Student: The target is Sb8, with this sequence: MPFPTLEQLKQQCRLDEDTTVEDDLLKTYAQAAIKRAENYLNRRLYEEAVPATDPDGLVVSDDVTLAIMLTVGYWYENREAQSIPMGFKALLEPYRYIPL

The starting binder is this nanobody: QVQLQESGGGLVQAGGSLRLSCAASGSVSSLLDVDWDRQAPGKQRELVATISPDGSTNYADSVKGRFTISRDNAKNTVYLQMNSLKPEDTAVYYCNARFWSGDRFRGDYWGQGTQVTVSS

The predicted pose of the binder on its target:
């Protein structure tokens, strides 16, 4: 399960899995967190395999999944936040593509 | 299931225009990022244009100023308007999409492609 599921995001945010009222909000946060991760990594994230057309891509690992989940949970609890949680960069740093 | 269908390809003279469509059908809650790629015979597939859910776009240098990507969220459809076509634009054009399908975020879903041929 490379990207977080909506159920996992609800668990992160301490929401009942049967509650659907905030599904659109969580999906919006997930999309933003994925984009923020890709921008930080300088790499596109892929669910299963990196295509030959984008050799600099990265298959989502557990660290990346956790970074996305932490970020969604952080934004859910801090709706006015303009930042990312402290653990985000630490989890992603080993995977960054830094061009020479 | 989700199906992406490209259309709008064909044969056109240099300097002409075509409009490609990428329509999503099936269990798609919303289209997110959509890319147009192309692959000419004997060459690697290359990114042509991208469009984000908020309408933000990006283009390959080789097509800037000539191609315009747009989206119609009501139809789950993305378009590529190709103007001032050159023989070098001859390729099979593919769309790739990210989308929510129920509770699952999906990426790397490709259509079957549409042929564009630009004659001199």
């Amino acid at each position: 399960m490379p990207f977080p599921t909506l159920e996992q995001l609800k668990q992160q945010c301490r929401l009942d899995e049967d509650t659907t009222v905030e599904d659109d909000l969580l999906k919006t946060y997930a999309q933003a967190a994925i984009k923020r991760a890709e921008n930080y990594l300088n790499r596109r994230l892929y669910e299963e395999a990196v295509p030959a057309t984008d050799p600099d891509g990265l298959v989502v690992s557990d660290d990346v999944t956790l970074a996305i989940m932490l970020t969604v949970g952080y934004w859910y609890e801090n709706r006015e936040a303009q930042s990312i949680p402290m653990g985000f960069k630490a989890l992603l740093e080993p995977y960054r593509y830094i061009p020479l | 299931q989700v199906q992406l269908q490209e259309s709008g390809g064909g044969l056109v003279q240099a300097g002409g225009s075509l409009r490609l469509s990428c329509a999503a059908s099936g269990s798609v809650s919303s289209l997110l990022d959509v890319d147009w790629d192309r692959q000419a015979p004997g060459k690697q597939r290359e990114l042509v244009a991208t469009i984000s859910p908020d309408g933000s776009t990006n283009y390959a240098d080789s097509v800037k100023g000539r191609f315009t990507i747009s989206r119609d969220n009501a139809k789950n459809t993305v378009y590529l308007q190709m103007n001032s076509l050159k023989p070098e634009d001859t390729a099979v054009y593919y769309c790739n999409a990210r989308f929510w399908s129920g509770d699952r975020f999906r990426g790397d879903y490709w259509g079957q492609g549409t042929q564009v041929t630009v004659s001199s």

Where do they meet?

Tutor: The site spans target helices bearing Leu6, Lys27, Gln31, Ile34, Lys35 and Glu38, and loops bearing Phe3 and Arg44 through Asp54. The binder mainly uses CDR3, helped by CDR1 and the framework. Numbering is sequential along each chain. Every structure and verdict on binding here comes from computation, with nothing measured.

Student: What does Trp100Lys + Arg104Val do to the binder?

Tutor: Predicted affinity falls sharply. In the baseline, Trp100 rests against target Lys27 and Ala30, while Arg104 touches target Thr5 and pairs with Glu47. This design cannot be placed reliably, so its new contacts are unknown.

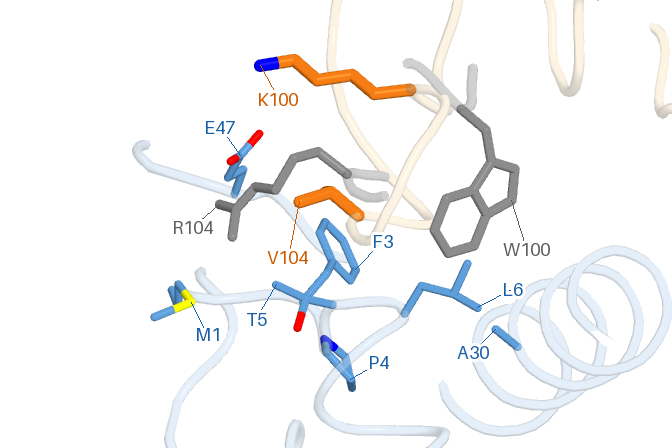
Trp100Lys + Arg104Val is overlaid on the baseline pose near target Ala30 and Glu47, with old side chains gray, new ones orange and target residues blue. These views use one predicted model apiece and draw its polar contacts as dashes; the description keeps to bonds found in a majority of the models.

Student: And Leu32Gln + Phe105Val?

Tutor: The modelled interaction is about as strong, so the baseline stays. Gln32 only grazes target Gln31, where leucine packs, but Val105 still meets target Phe3 and Ile34. The pose shifts, and target Lys35 swaps its salt bridge from binder Asp33 to Asp35.

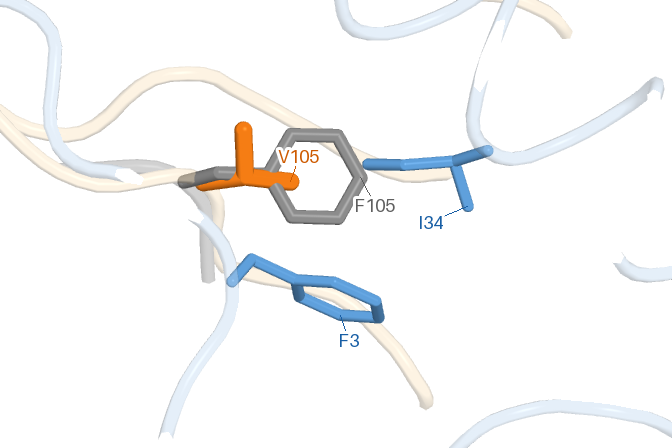
Phe105Val is shown with target Phe3 and Ile34.

Student: What about Asp103Glu?

Tutor: It is computed to be neutral. This CDR3 residue keeps its packing and backbone hydrogen bond with target Leu6. The longer acid bonds to the backbone of target Glu7 but also approaches its negative charge, effects that may cancel.

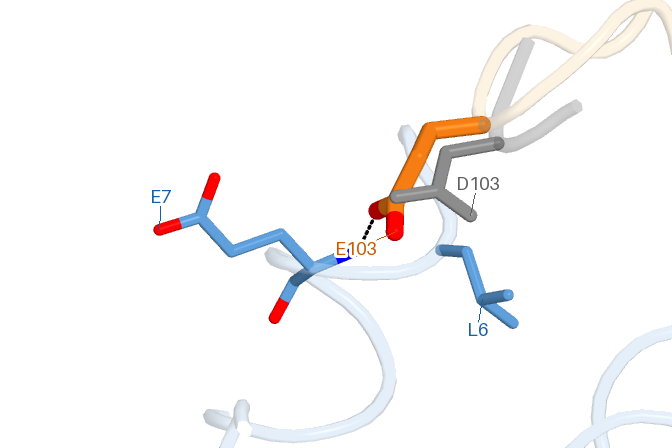
Asp103Glu appears beside target Leu6 and Glu7.

Student: And Asp103Glu + Arg104Leu?

Tutor: Predicted affinity again holds level. Glu103 behaves as before, and Leu104 touches target Thr5 without arginine's salt bridge to Glu47, suggesting that bridge is dispensable here.

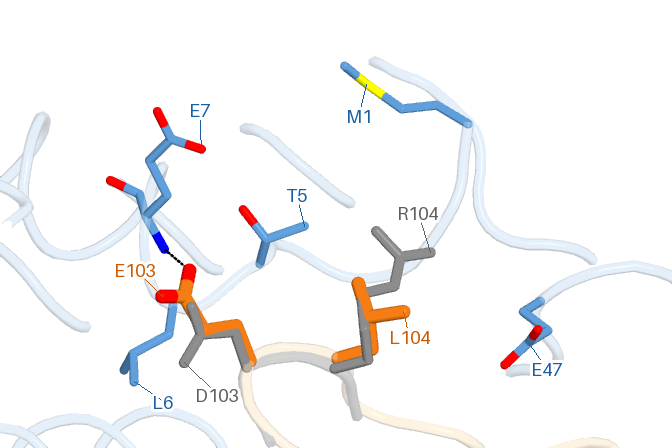
Asp103Glu + Arg104Leu is shown with target Thr5, Leu6, Glu7 and Glu47.

Student: How does Arg98Lys + Arg104Gly fare?

Tutor: It is expected to hurt. Baseline Arg98, in CDR3, pairs with target Glu38 and bonds to the Leu45 backbone, while Arg104 reaches target Glu47. With both replaced, no dependable pose emerges, and neither mutation can be singled out.

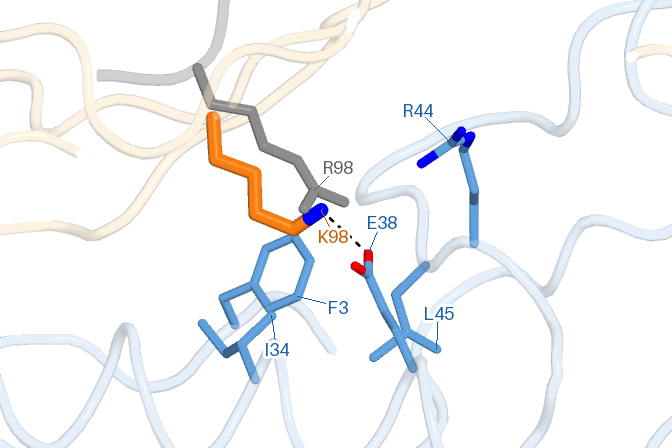
Arg98Lys is shown with target Glu38, Arg44 and Leu45.

Student: What about Trp100Met + Asp103Leu?

Tutor: The pair is computed to be unfavorable. It removes the ring lying on target Lys27 and Ala30 and the acid beside target Leu6. The resulting placement is too uncertain to explain why.

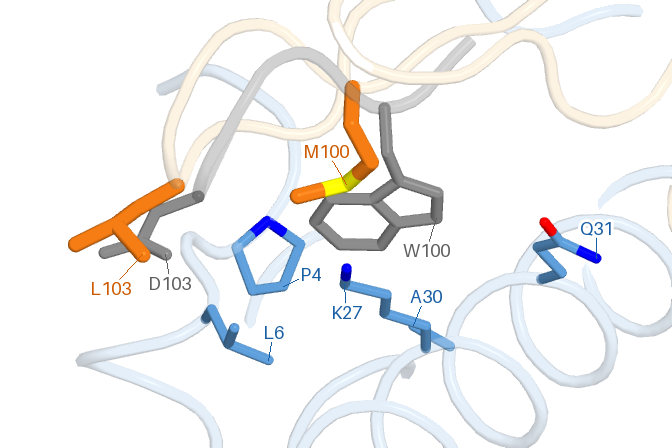
Trp100Met + Asp103Leu appears with target Leu6, Lys27 and Ala30.

Student: And Arg104Lys + Asp108Tyr?

Tutor: Predicted affinity rises, and this becomes the baseline. Asp108 touches only target Tyr46, whereas Tyr108 lies against both Arg44 and Tyr46, plausibly because a ring offers more surface. Lys104 has no steady partner. The pose shifts, letting binder framework Asp37 pair with target Arg44, and binder Arg45 bond to the backbone of target Thr53. The gain belongs to the two mutations together.

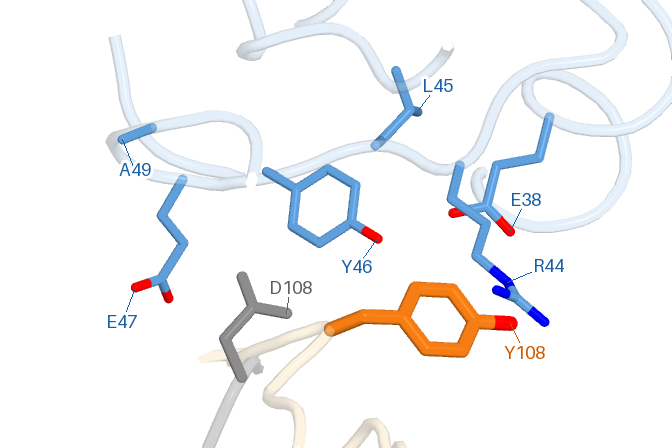
Asp108Tyr is shown with target Arg44, Leu45 and Tyr46.

Student: What does Arg106Phe do?

Tutor: The modelled interaction gets much weaker. In the new baseline, CDR3 Arg106 forms a salt bridge with target Glu47. Phenylalanine still touches that residue but cannot complement its charge, the likely cost. Binder Trp100 and Phe105 also lose contact with target Gln31.

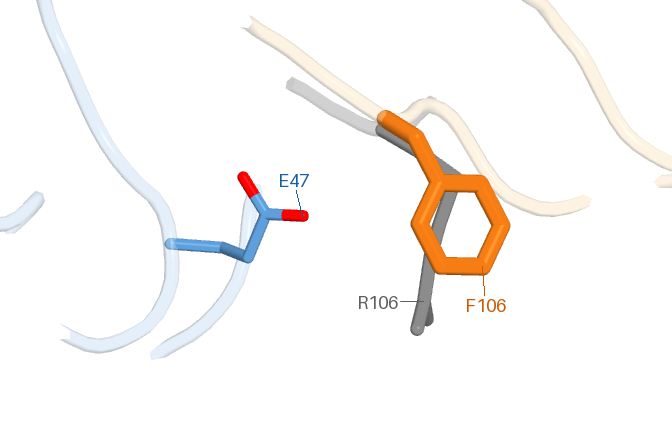
Arg106Phe appears beside target Glu47.

Student: And Asp33Leu + Asn96Asp?

Tutor: This is computed to be strongly unfavorable. Asp96 gains a salt bridge to target Arg44, which asparagine only brushes, but Leu33 in CDR1 gives up the one to target Lys35. Binder Arg45 also loses its bonds to target Thr53 and Asp54, so the cost may be spread out.

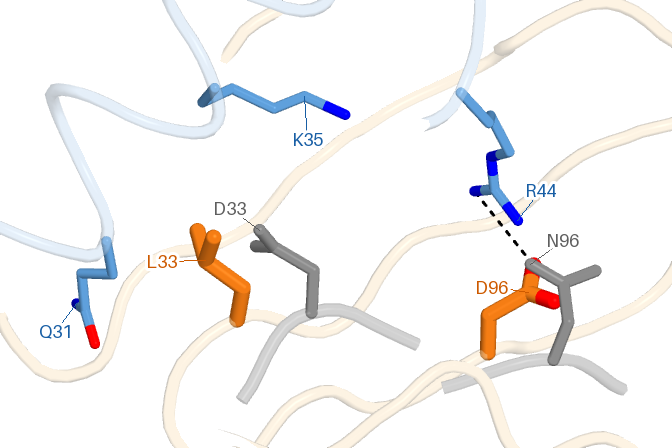
Asp33Leu + Asn96Asp is shown with target Gln31, Lys35 and Arg44.

Student: What about Gly102Arg?

Tutor: Predicted affinity falls. This CDR3 position keeps its backbone hydrogen bond to target Lys27, and the new side chain adds no contact. Binder Trp100 loses its hold on target Gln31, suggesting a disturbed loop.

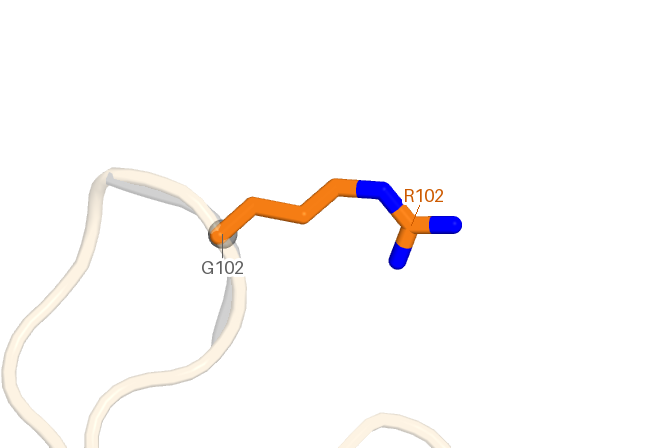
Gly102Arg is shown with no target residue near enough to draw.

Student: How about Arg98Pro + Asp103Asn?

Tutor: The modelled interaction weakens. Pro98 touches target Gln31 instead of pairing with Glu38, while Asn103 preserves the contacts with target Leu6. The binder shifts, its Asp35 leaving target Arg44 for Lys35, and its Asp33 losing that lysine.

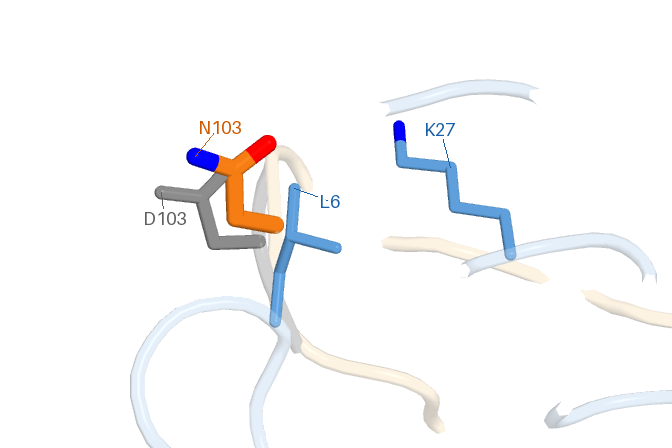
Asp103Asn appears with target Leu6 and Lys27.

Student: And Gly107Leu?

Tutor: It is expected to hurt badly. Gly107 in CDR3 skims target Phe3, Leu45, Tyr46 and Glu47. There may be no room for leucine, though without a trustworthy pose that remains an inference.

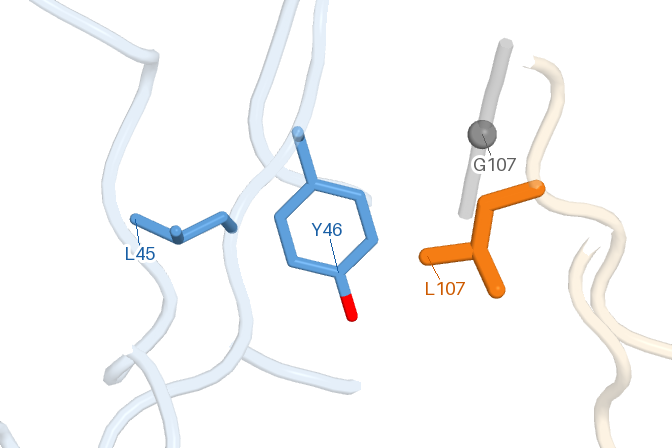
Gly107Leu is shown with target Leu45 and Tyr46.

Student: What does Gly102Ser do?

Tutor: It is computed to be unfavorable. The backbone bond to target Lys27 disappears, and binder Trp100 again loses target Gln31. Since even a small side chain costs something, the loop may need glycine's backbone freedom.

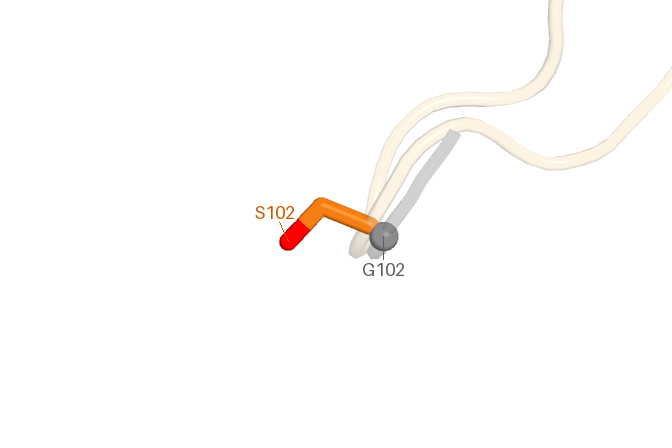
Gly102Ser appears with no target residue within drawing range.

Student: And Arg98Gln?

Tutor: The modelled interaction gets stronger, making this the baseline. Arginine's salt bridge to target Glu38 gives way to hydrogen bonds with both Lys35 and Glu38. A neutral amide can donate and accept, which probably suits these neighboring opposite charges. Binder Tyr108 also gains a hydrogen bond to target Lys35.

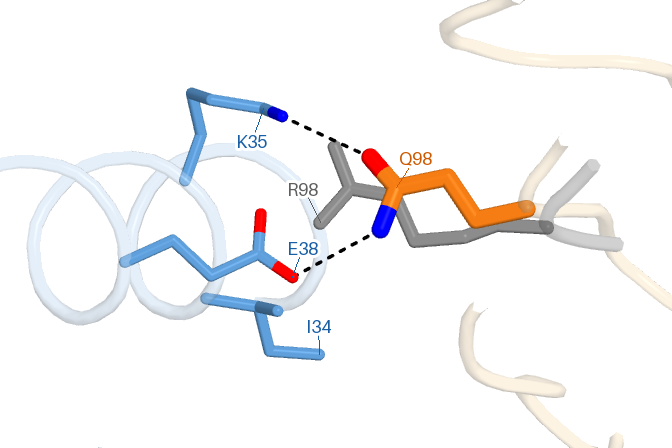
Arg98Gln is shown with target Ile34, Lys35 and Glu38.

Student: What about Gly102Lys + Phe105Leu?

Tutor: Predicted affinity drops steeply. Lys102 retains the backbone bond to target Lys27, and Leu105 keeps target Phe3 and Ile34 but loses Gln31. Binder Gln98 loses its bonds to target Lys35 and Glu38. Earlier designs make the glycine replacement a suspect, though it is not isolated here.

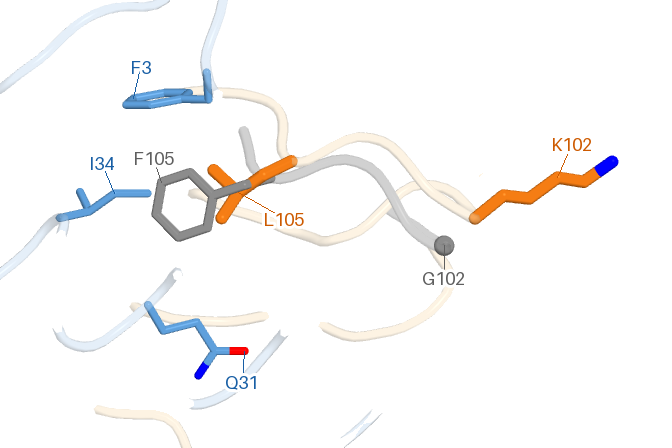
Gly102Lys + Phe105Leu appears with target Phe3, Gln31 and Ile34.

Student: And Asp35Ser + Gly102Lys?

Tutor: That is expected to hurt greatly. Ser35 in CDR1 cannot keep aspartate's salt bridge to target Arg44. Lys102 holds its backbone bond to target Lys27, but binder Asp103 loses its salt bridge to that same residue. Either mutation could contribute.

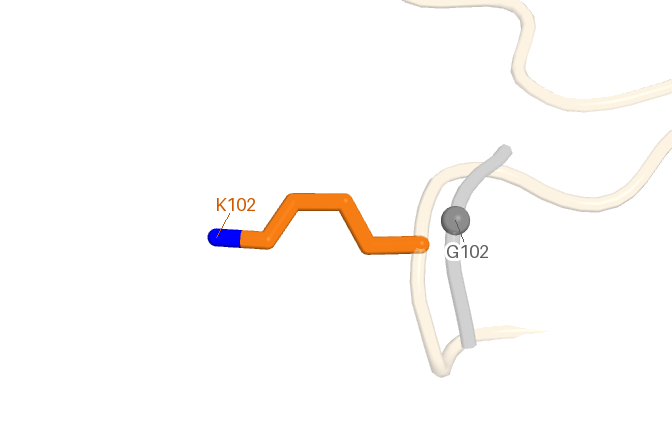
Gly102Lys is shown with no target residue close enough to include.

Student: How does Asp33Tyr + Asp103Asn fare?

Tutor: Predicted affinity hardly moves, and the baseline stands. Tyr33 leans on target Lys35 without the former salt bridge. Asn103 trades a salt bridge with target Lys27 for a hydrogen bond and removes a negative charge near target Asp23, perhaps an even exchange.

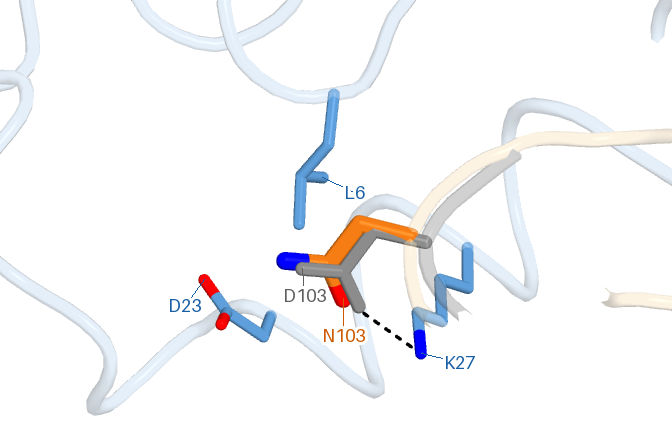
Asp103Asn is shown with target Leu6, Asp23 and Lys27.

Student: And Asp33Phe + Tyr109Gln?

Tutor: It is expected to make little difference. Phe33 also keeps the packing against target Lys35 without the charge pairing. Tyr109 scarcely reaches target Glu47, and Gln109 has no stable contact, so little seems at stake there.

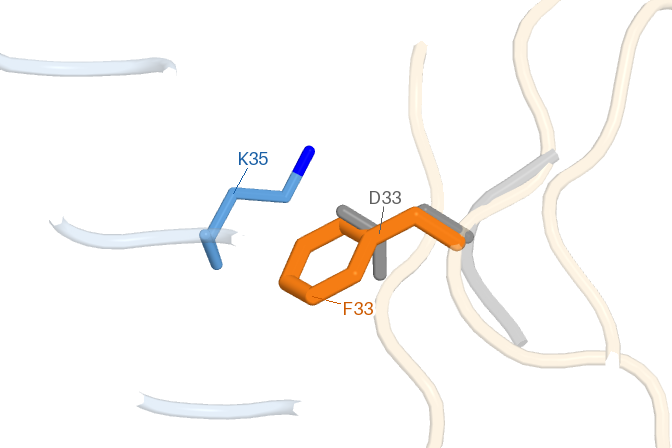
Asp33Phe appears beside target Lys35.

Student: What about Leu32Tyr + Gly107Trp?

Tutor: The modelled interaction becomes far weaker. Tyr32 meets target Gln31 as leucine does, while Trp107 only grazes target Leu45. The pose shifts, and binder Arg45 and Tyr94 lose contacts with target Thr53. Bulk at 107 is the likelier cause, given Gly107Leu.

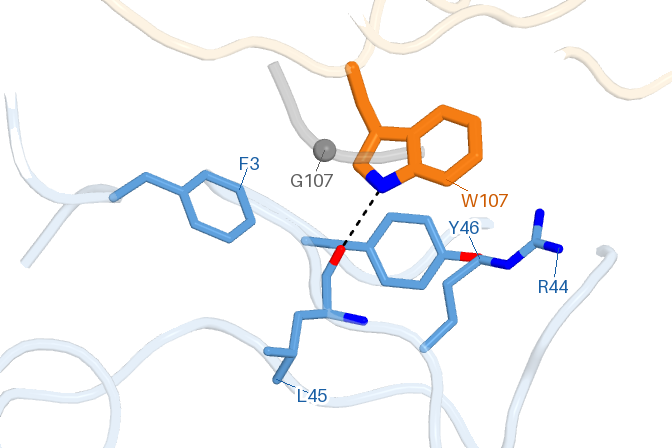
Gly107Trp is shown with target Phe3, Arg44, Leu45 and Tyr46.

Student: Which design is best overall?

Tutor: The one carrying Arg98Gln + Arg104Lys + Asp108Tyr. Its predicted affinity is far above the start's, and its interface is modelled with confidence. Its sequence is: QVQLQESGGGLVQAGGSLRLSCAASGSVSSLLDVDWDRQAPGKQRELVATISPDGSTNYADSVKGRFTISRDNAKNTVYLQMNSLKPEDTAVYYCNAQFWSGDKFRGYYWGQGTQVTVSS

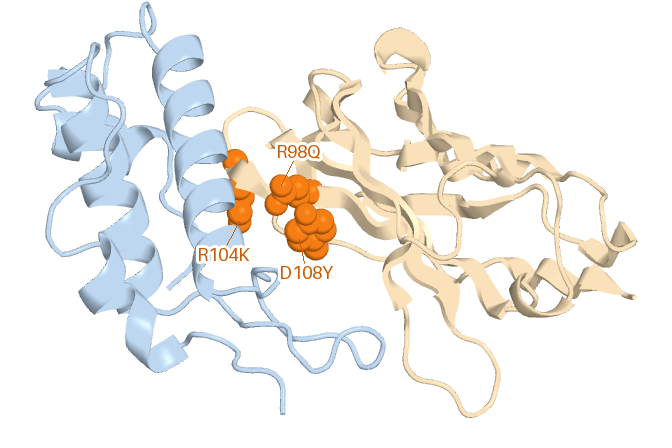
The whole complex shows the target in pale blue and the binder in pale orange, with side chains changed from the start as orange spheres.

Student: So what does this target want from a binder?

Tutor: The predictions favor a neutral amide at binder position 98, bridging target Lys35 and Glu38, and tyrosine at 108 against target Arg44 and Tyr46, though that mutation comes paired with Lys104. They favor keeping binder Arg106 opposite target Glu47, and acids at binder 35 and 37 around target Arg44. Binder Trp100 covers target Lys27 and Ala30, a hydrophobic residue at 105 meets target Phe3 and Ile34, and framework Arg45, Tyr94 and Trp110 hold the target loop around Thr53.

Binder positions 103 and 104 accept some variety, and 33 tolerates an aromatic ring in place of its acid. The changes to avoid, on these predictions, are removing the positive charge at 106 and adding side chains at Gly102 or Gly107.